Fitting an antibody Fv to a DUF4783 protein

An exposed face of beta strands sets a binder a mixed chemical problem. Hydrophobic side chains lie next to acids, bases and backbone groups, so the binder has to cover the greasy parts without leaving buried polar atoms unpartnered. The target here, a DUF4783 domain-containing protein from a Cyclobacteriaceae bacterium, presents such a surface to an antibody Fv.

Target sequence: MRTNKWIAVVVLAFIYGGAMAQTEIFAPIKDAIKANNAKEAIKHFNQSVDINIEGDVNNYSKAQAEFVLADFFKKHPASDFSIIHAGASENALMFYAICKYTSGGSSYSVLMRVKESAKKYYVHEISFIKE

Starting design: VH: DVQLVESGGGLVQPGGSLRLSCTVSGITVKSLWATWVRQAPGKGLEYIGYIWNRGREGYADSVKGRFTISKDTSKNTVYLQMNSLRAEDTAVYYCARIPIITQGMDLWGQGTLVTVSS VL: DIQMTQSPSTLSASVGDRVTITCQSSQNFGNNKELSWYQQKPGKAPKLLIYWADKLESGVPSRFSGSGSGTEFTLTISSLQPDDFATYYCAGGDVLSPWTFGQGTKLEIK

This is the structural model for those sequences.
Amino acid sequence: MRTNKWIAVVVLAFIYGGAMAQTEIFAPIKDAIKANNAKEAIKHFNQSVDINIEGDVNNYSKAQAEFVLADFFKKHPASDFSIIHAGASENALMFYAICKYTSGGSSYSVLMRVKESAKKYYVHEISFIKE
Amino acid sequence: DVQLVESGGGLVQPGGSLRLSCTVSGITVKSLWATWVRQAPGKGLEYIGYIWNRGREGYADSVKGRFTISKDTSKNTVYLQMNSLRAEDTAVYYCARIPIITQGMDLWGQGTLVTVSS
Amino acid sequence: DIQMTQSPSTLSASVGDRVTITCQSSQNFGNNKELSWYQQKPGKAPKLLIYWADKLESGVPSRFSGSGSGTEFTLTISSLQPDDFATYYCAGGDVLSPWTFGQGTKLEIK
Repeated sequence: MRTNKWIAVVVLAFIYGGAMAQTEIFAPIKDAIKANNAKEAIKHFNQSVDINIEGDVNNYSKAQAEFVLADFFKKHPASDFSIIHAGASENALMFYAICKYTSGGSSYSVLMRVKESAKKYYVHEISFIKE
Repeated sequence: DVQLVESGGGLVQPGGSLRLSCTVSGITVKSLWATWVRQAPGKGLEYIGYIWNRGREGYADSVKGRFTISKDTSKNTVYLQMNSLRAEDTAVYYCARIPIITQGMDLWGQGTLVTVSS
Repeated sequence: DIQMTQSPSTLSASVGDRVTITCQSSQNFGNNKELSWYQQKPGKAPKLLIYWADKLESGVPSRFSGSGSGTEFTLTISSLQPDDFATYYCAGGDVLSPWTFGQGTKLEIK
């Protein structure tokens, strides 16, 4: 656990952060989406977020995003939601997760992008693309 | 079966403009992550740019400001608009797709030749 | 932009040989492995062989394999076949970012 005040250890862990650390950035929102809990999911959203549903992209307020997600979950209840890959851009404060969302016999590829603000990570973009 | 077919190549003078089309069948361009890649005669592959949706597009430094990628969902087509063309833009131009899960260009068109010459 | 440097530029080999091509990136990909390999024959479009550095694309023979992480990646052909004489390219980039191809490696019959 990297919660100690050892600056050298914290700096090295941050610089060399692996897929495991990047996956943990997404864990709370992954759990919320897997549970189809739109109210919980939007706690991790930026105040303004781009949501792409099958190619239809719109910018939403956090409050509007809750409705959009709740509608998607109602129409396509999750049977599973898992992270396939997570990564970071070394030149930006941006992280992404590529996920698989399954609903009955259908699958969706999900791409999420987050930025750090005040030591927390907020979703700026999320896409659901039917496979 | 999914297909990408490029068209619109030809001869153009330096400083001119040309629009290439990538017509997509078997899937919708609406949700397609599409790319353009070119290859000058006898040379290697050069990535040009991509389009995810209208607000998400990116370009290689060599073409930034001169080339624009766009989609027309009604014609199920991806476009490459090329302006201020130069002799070094002479190449075969390919379109390709990148599935989100694989992050690899798994489907390519046959290419269309653009020749920039006076 | 990311710079991708392949070596060697040209490789001569015989059927049955094991060959290795390397690709070096100016960007450290860490464990993300955002690198893919392509085969191209004259007059044809490139064909995807490997994605995520080490995953074999559907329909690609198992003699092809990829490995690597960070800044150095390899493509290996375990037993070269006549159909494998071609030019090979690596390509890398972040998700939803411009990509870069390596300059290519031409694999020629000895």

Every structure and every effect on binding described here comes from computation, not from experiment. Binder residues are marked HC for heavy chain or LC for light chain, and unmarked residues belong to the target. Numbering runs sequentially along each chain and follows no antibody scheme. Each round applies one or more swaps to the reference, the best design so far.

Problem 1. What is the effect of serine in place of HC Ile101, in CDR-H3?

Solution. Predicted affinity increases, and this design becomes the reference. Isoleucine rests against Ser109, whereas serine hydrogen-bonds to Glu131, the target's last residue, through both backbone and side chain. Neighboring HC Ile100 gains its own backbone bond to Glu131. The smaller, polar residue probably lets the loop settle against the end of the target chain.

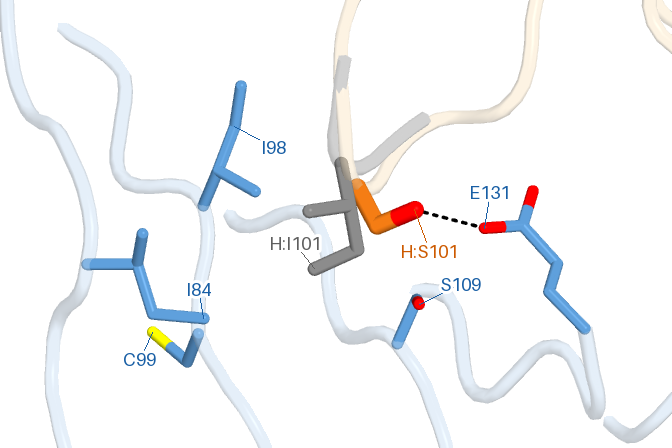
Serine in place of HC Ile101, with the old side chain gray, the new one orange, and target residues including Ser109 and Glu131 blue. Throughout, dashed lines are the polar contacts of just the one model drawn; only those that persist from model to model count as bonds in the text.

Problem 2. How does the design fare with glycine in place of HC Ser31, arginine in place of both HC Gly55 and HC Pro99, and phenylalanine in place of LC Val95?

Solution. It is a better predicted binder, and all four swaps are carried forward. HC Arg55 forms a salt bridge with Asp50, where glycine has no lasting contact. HC Arg99 lies against Glu131, which proline only grazes. LC Phe95 trades valine's contact with Tyr96 for Leu111, while HC Gly31 gives up most of the contact with Ile129. Pairing arginines with acids plausibly helps, but no swap can be credited alone.

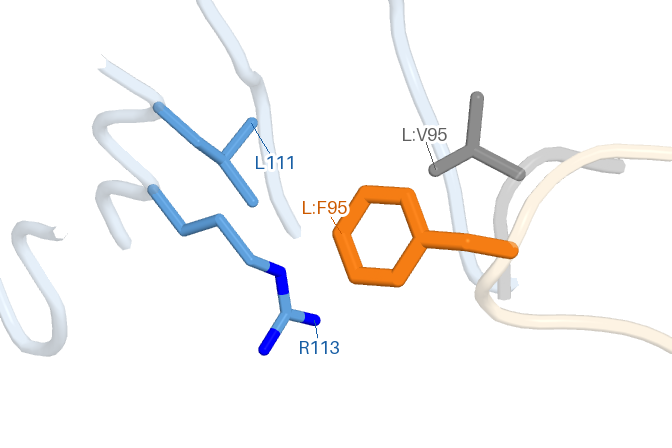
Phenylalanine in place of LC Val95 near Leu111 and Arg113, with the old binder laid onto the new pose.

Problem 3. What follows from asparagine in place of LC Phe95, in CDR-L3?

Solution. Predicted affinity is about the same, and the reference stands. The ring meets Leu111, while asparagine leans on Tyr96 instead. An aromatic side chain seems dispensable here.

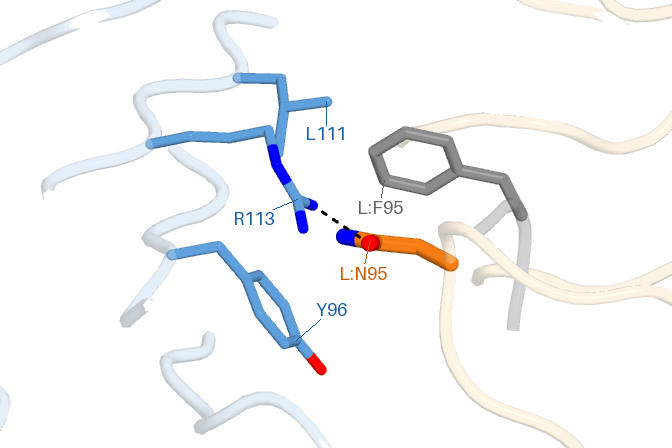
Asparagine in place of LC Phe95, with Tyr96, Leu111 and Arg113.

Problem 4. Does tryptophan in place of LC Leu96, next along the loop, change the prediction?

Solution. The variant scores about level with the reference and is set aside. Leucine only brushes Arg113, but tryptophan spreads across Met94, Tyr96, Leu111 and Arg113. Elsewhere, HC Arg55 loses its packing against Asp50, which may offset the gain. Wider contact need not raise predicted affinity.

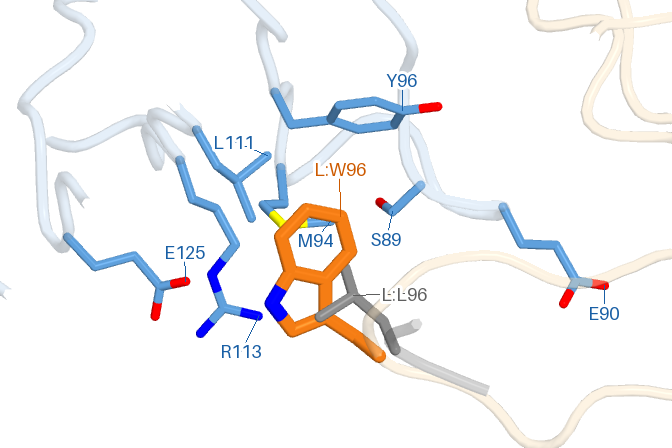
Tryptophan in place of LC Leu96, near Met94, Tyr96, Leu111 and Arg113.

Problem 5. What happens with leucine in place of HC Trp52, lysine in place of HC Arg99, methionine in place of HC Gln103 and valine in place of LC Phe95?

Solution. The set is predicted to weaken binding and is dropped. HC Trp52, in CDR-H2, covers Leu111, Ser127 and Ile129, whereas leucine leaves that patch and hardly reaches the target's Asn52. Lysine makes only glancing contact with Glu131. Methionine keeps the contact with Ile98, and valine meets Tyr96 and Leu111. The lost ring and the lost arginine are thus the likelier causes, though this round cannot separate them.

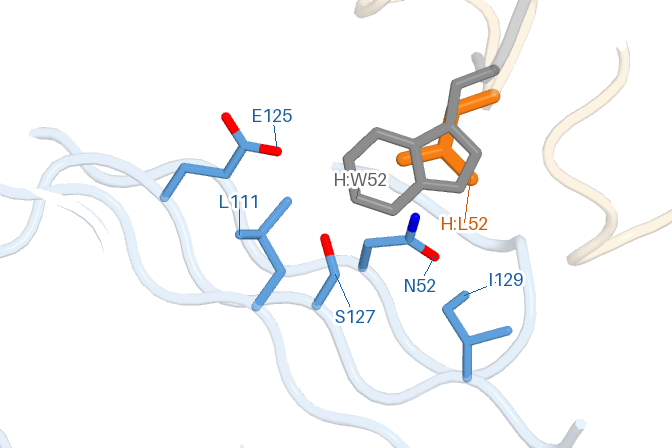
Leucine in place of HC Trp52, with the target's Asn52, Leu111, Ser127 and Ile129.

Problem 6. What is the result of aspartate in place of HC Asn53, leucine in place of HC Arg56, valine in place of LC Glu34 and serine in place of LC Phe95?

Solution. This design scores below the reference, which stays. Aspartate still sits against Val57. Removing HC Arg56 relieves a close approach to the like-charged Arg113 but sacrifices a salt bridge with Glu125. Valine cannot supply glutamate's hydrogen bond to Tyr96, and serine loses touch with Leu111. The lost polar pairings may well matter, although the blame cannot be divided.

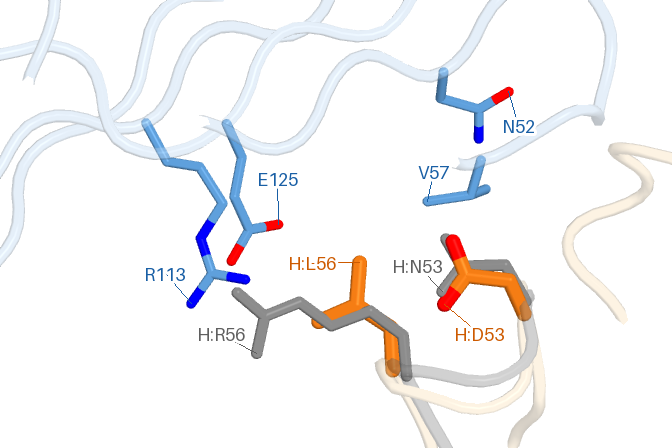
Aspartate in place of HC Asn53 and leucine in place of HC Arg56, with Val57, Arg113 and Glu125.

Problem 7. How does arginine in place of LC Asn32, in CDR-L1, compare?

Solution. The swap is computed to be neutral and is not kept. Both residues lie against Gly87 and Ala88 and hydrogen-bond to the backbone of Ala88. A backbone bond to His85 disappears, but HC Gln103 picks up a hydrogen bond to that histidine, so the changes may roughly cancel.

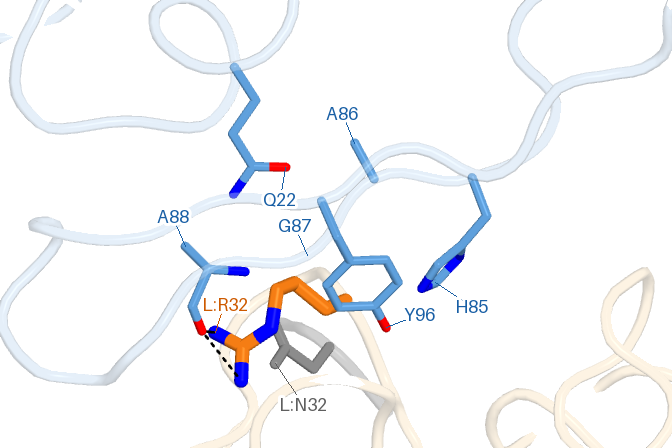
Arginine in place of LC Asn32, beside His85, Gly87 and Ala88.

Problem 8. In the present reference, what does isoleucine in place of HC Ser101 do?

Solution. Predicted affinity decreases, so serine stays. Isoleucine touches Ile84 and Ser109, but both this position and HC Ile100 lose their backbone bonds to Glu131. The added packing apparently does not repay that loss.

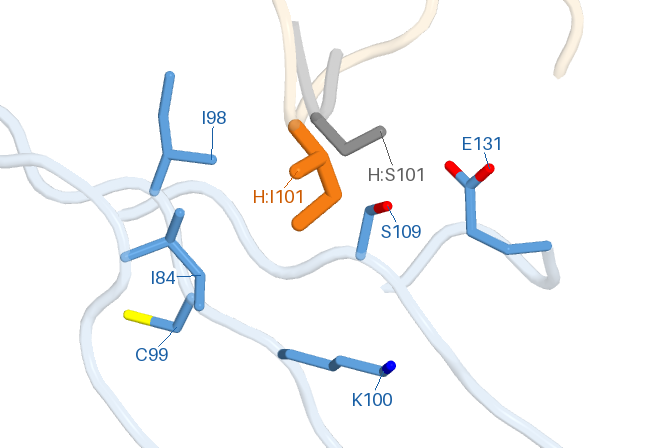
Isoleucine in place of HC Ser101, with Ile84, Ser109 and Glu131.

Problem 9. What comes of aspartate in place of HC Trp52, leucine in place of HC Asn53, isoleucine in place of LC Asn32 and glutamine in place of LC Leu96?

Solution. The result is a poorer predicted binder, and the reference is unchanged. Aspartate retains none of tryptophan's contacts, leucine meets Ile129 instead of Val57, and the salt bridge to Asp50 passes from HC Arg55 to HC Arg54. Isoleucine stays against Gly87 and Ala88 without asparagine's hydrogen bonds, while glutamine remains marginal. Uncovering the hydrophobic patch is one plausible cost among several.

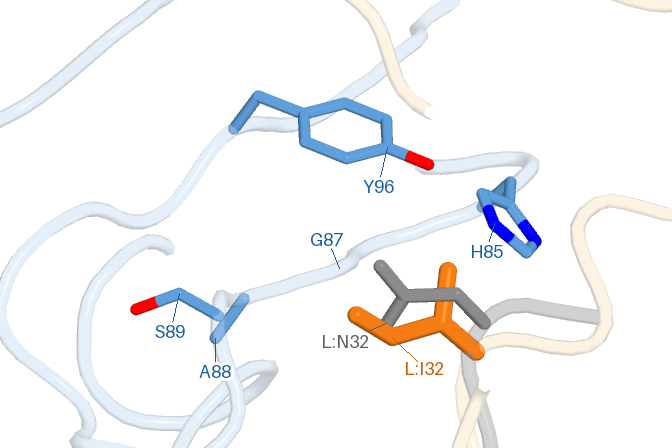
Isoleucine in place of LC Asn32, near His85, Gly87 and Ala88.

Problem 10. What is the effect of phenylalanine in place of HC Trp52?

Solution. The swap is predicted to strengthen binding and enters the reference. Phenylalanine keeps Ser127 and Ile129 covered but no longer reaches Leu111. Meanwhile HC Arg56 closes against Glu125, and HC Gln103 gains a hydrogen bond to His85 and contact with Tyr96. The smaller ring may let the surrounding loops seat more closely.

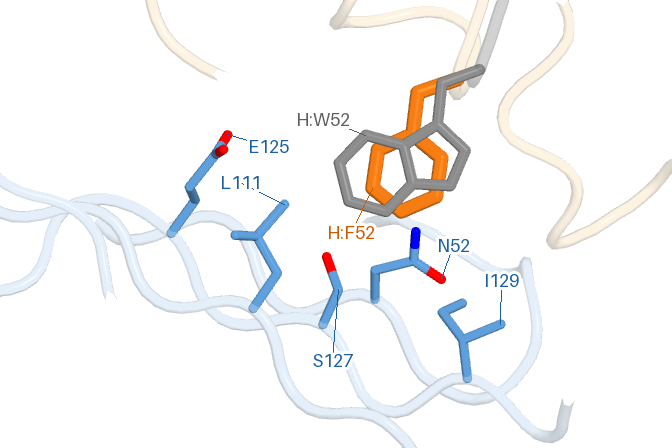
Phenylalanine in place of HC Trp52, with Leu111, Ser127 and Ile129.

Problem 11. How does the design respond to threonine in place of HC Arg55, arginine in place of LC Asn28, aspartate in place of LC Glu34 and leucine in place of LC Trp52?

Solution. The combination is computed to be unfavorable and is discarded. Threonine offers Asp50 a hydrogen bond instead of a salt bridge and loses contact with Val57. Leucine keeps His85 but lets go of Ile84. Aspartate preserves the hydrogen bonds to His85 and Tyr96, and neither residue at LC 28 engages the target. The lost salt bridge is a reasonable suspect, though it is not tested alone.

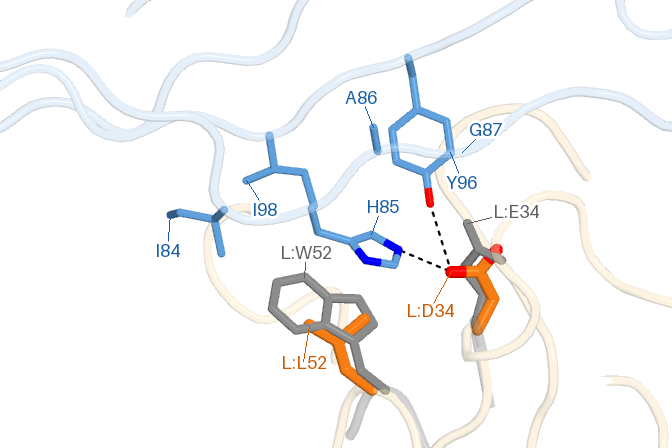
Aspartate in place of LC Glu34 and leucine in place of LC Trp52, with Ile84, His85 and Tyr96.

Problem 12. What does histidine in place of HC Arg99, in CDR-H3, bring about?

Solution. Predicted affinity decreases, and arginine is retained. In this reference arginine only skims Glu131, and histidine makes no consistent contact. The larger change is next door, where HC Ile100 and HC Ser101 lose their backbone bonds to Glu131, although the serine gains other hydrogen bonds to Ser109 and Glu131. Arginine may act mainly by supporting the loop's position.

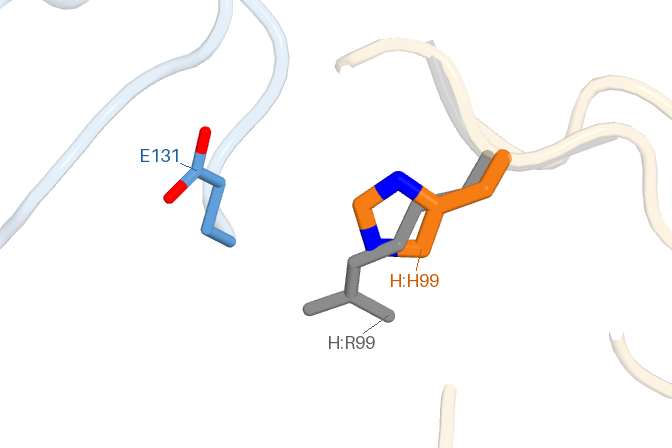
Histidine in place of HC Arg99, with Glu131.

Problem 13. How does asparagine in place of HC Phe52 fare?

Solution. It scores far below the reference, so phenylalanine stays. The small amide abandons Ser127 and Ile129 and finds no other partner. HC Arg54 also loses packing against Val57, as does LC Leu96 against Arg113, and new hydrogen bonds to Glu131 do not compensate. The ring appears to anchor this part of the interface.

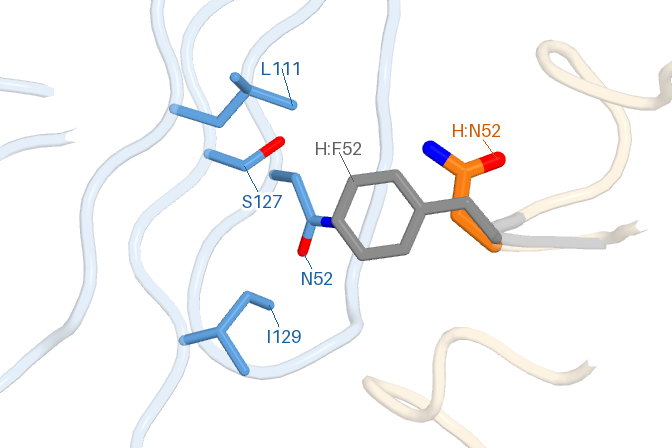
Asparagine in place of HC Phe52, near Leu111, Ser127 and Ile129.

Problem 14. With HC Phe52 present, what is the outcome of isoleucine in place of HC Ser101?

Solution. The variant is again a poorer predicted binder and is not kept. As in round 8, isoleucine reaches Ile84 and Ser109 while the loop's backbone bonds to Glu131 vanish. The preference for serine holds with either ring at HC 52.

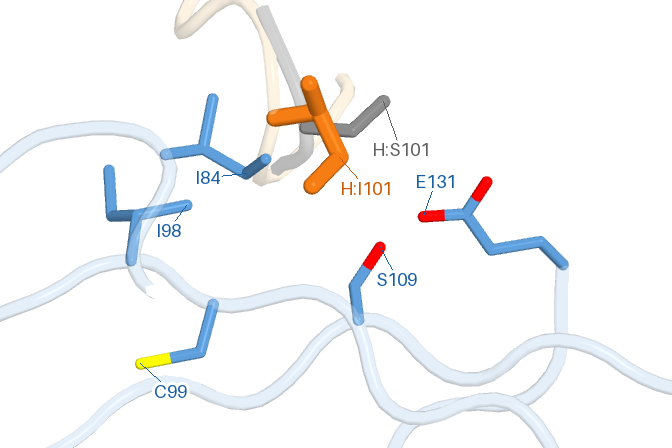
Isoleucine in place of HC Ser101, near Ile84, Ile98, Ser109 and Glu131.

Problem 15. What does aspartate in place of LC Glu34, in CDR-L1, do on its own?

Solution. Predicted affinity hardly moves, and glutamate remains. The shorter acid still hydrogen-bonds to His85 and Tyr96. Its loop gains bonds to the backbone of Ala86 and Ala88, while HC Gln103 loses its bond to His85 and its packing against Tyr96. Either acid seems to serve.

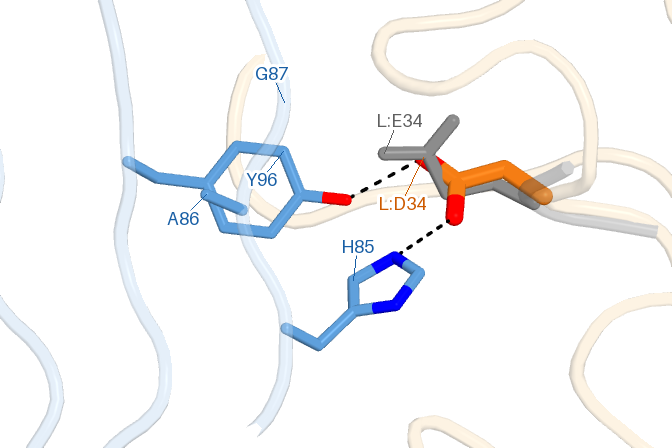
Aspartate in place of LC Glu34, with His85, Ala86, Gly87 and Tyr96.

Problem 16. What follows from threonine in place of LC Trp52, in CDR-L2?

Solution. The variant scores on a par with the reference, which stands. Tryptophan lies against Ile84 and His85, while threonine scarcely reaches His85. Contacts elsewhere shift both ways, including a new hydrogen bond from LC Asp94 to Tyr96. This ring seems to contribute little that the rest cannot replace.

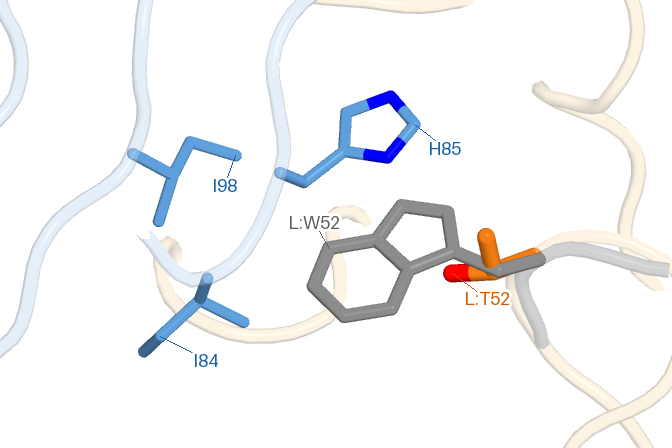
Threonine in place of LC Trp52, with Ile84, His85 and Ile98.

The best design overall is the reference from round 10, a far better predicted binder than the start. It carries HC Gly31, HC Phe52, HC Arg55, HC Arg99, HC Ser101 and LC Phe95.

Final design: VH: DVQLVESGGGLVQPGGSLRLSCTVSGITVKGLWATWVRQAPGKGLEYIGYIFNRRREGYADSVKGRFTISKDTSKNTVYLQMNSLRAEDTAVYYCARIRISTQGMDLWGQGTLVTVSS VL: DIQMTQSPSTLSASVGDRVTITCQSSQNFGNNKELSWYQQKPGKAPKLLIYWADKLESGVPSRFSGSGSGTEFTLTISSLQPDDFATYYCAGGDFLSPWTFGQGTKLEIK

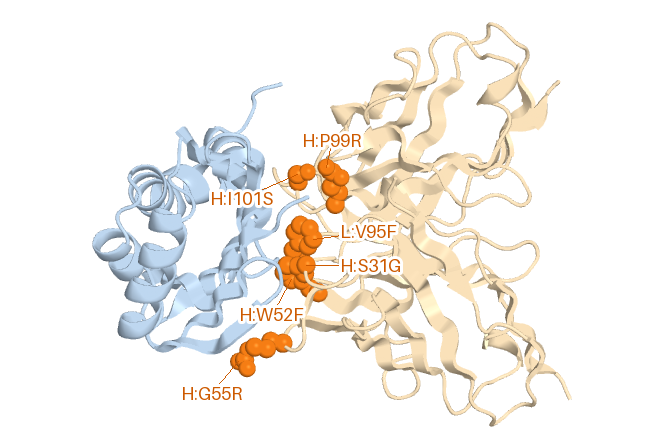
The whole final complex, with the target pale blue, the binder pale orange, and side chains that differ from the start as orange spheres.

For this target, the predictions favor an aromatic ring at HC 52 over Ser127 and Ile129, with phenylalanine ahead of tryptophan. They also favor a CDR-H3 whose backbone bonds to Glu131, with serine at HC 101 and arginine at HC 99. Arginines at HC 55 and HC 56 pair with Asp50 and Glu125 and look worth keeping, though that evidence comes only from combined swaps.

The light chain is more forgiving. Either acid at LC 34 partners His85 and Tyr96, and the single swaps at LC 32, LC 52, LC 95 and LC 96 leave predicted affinity about level. What the predictions advise against is a small polar residue at HC 52, histidine at HC 99, and hydrophobic bulk at HC 101 that comes at the price of the backbone bonds to Glu131.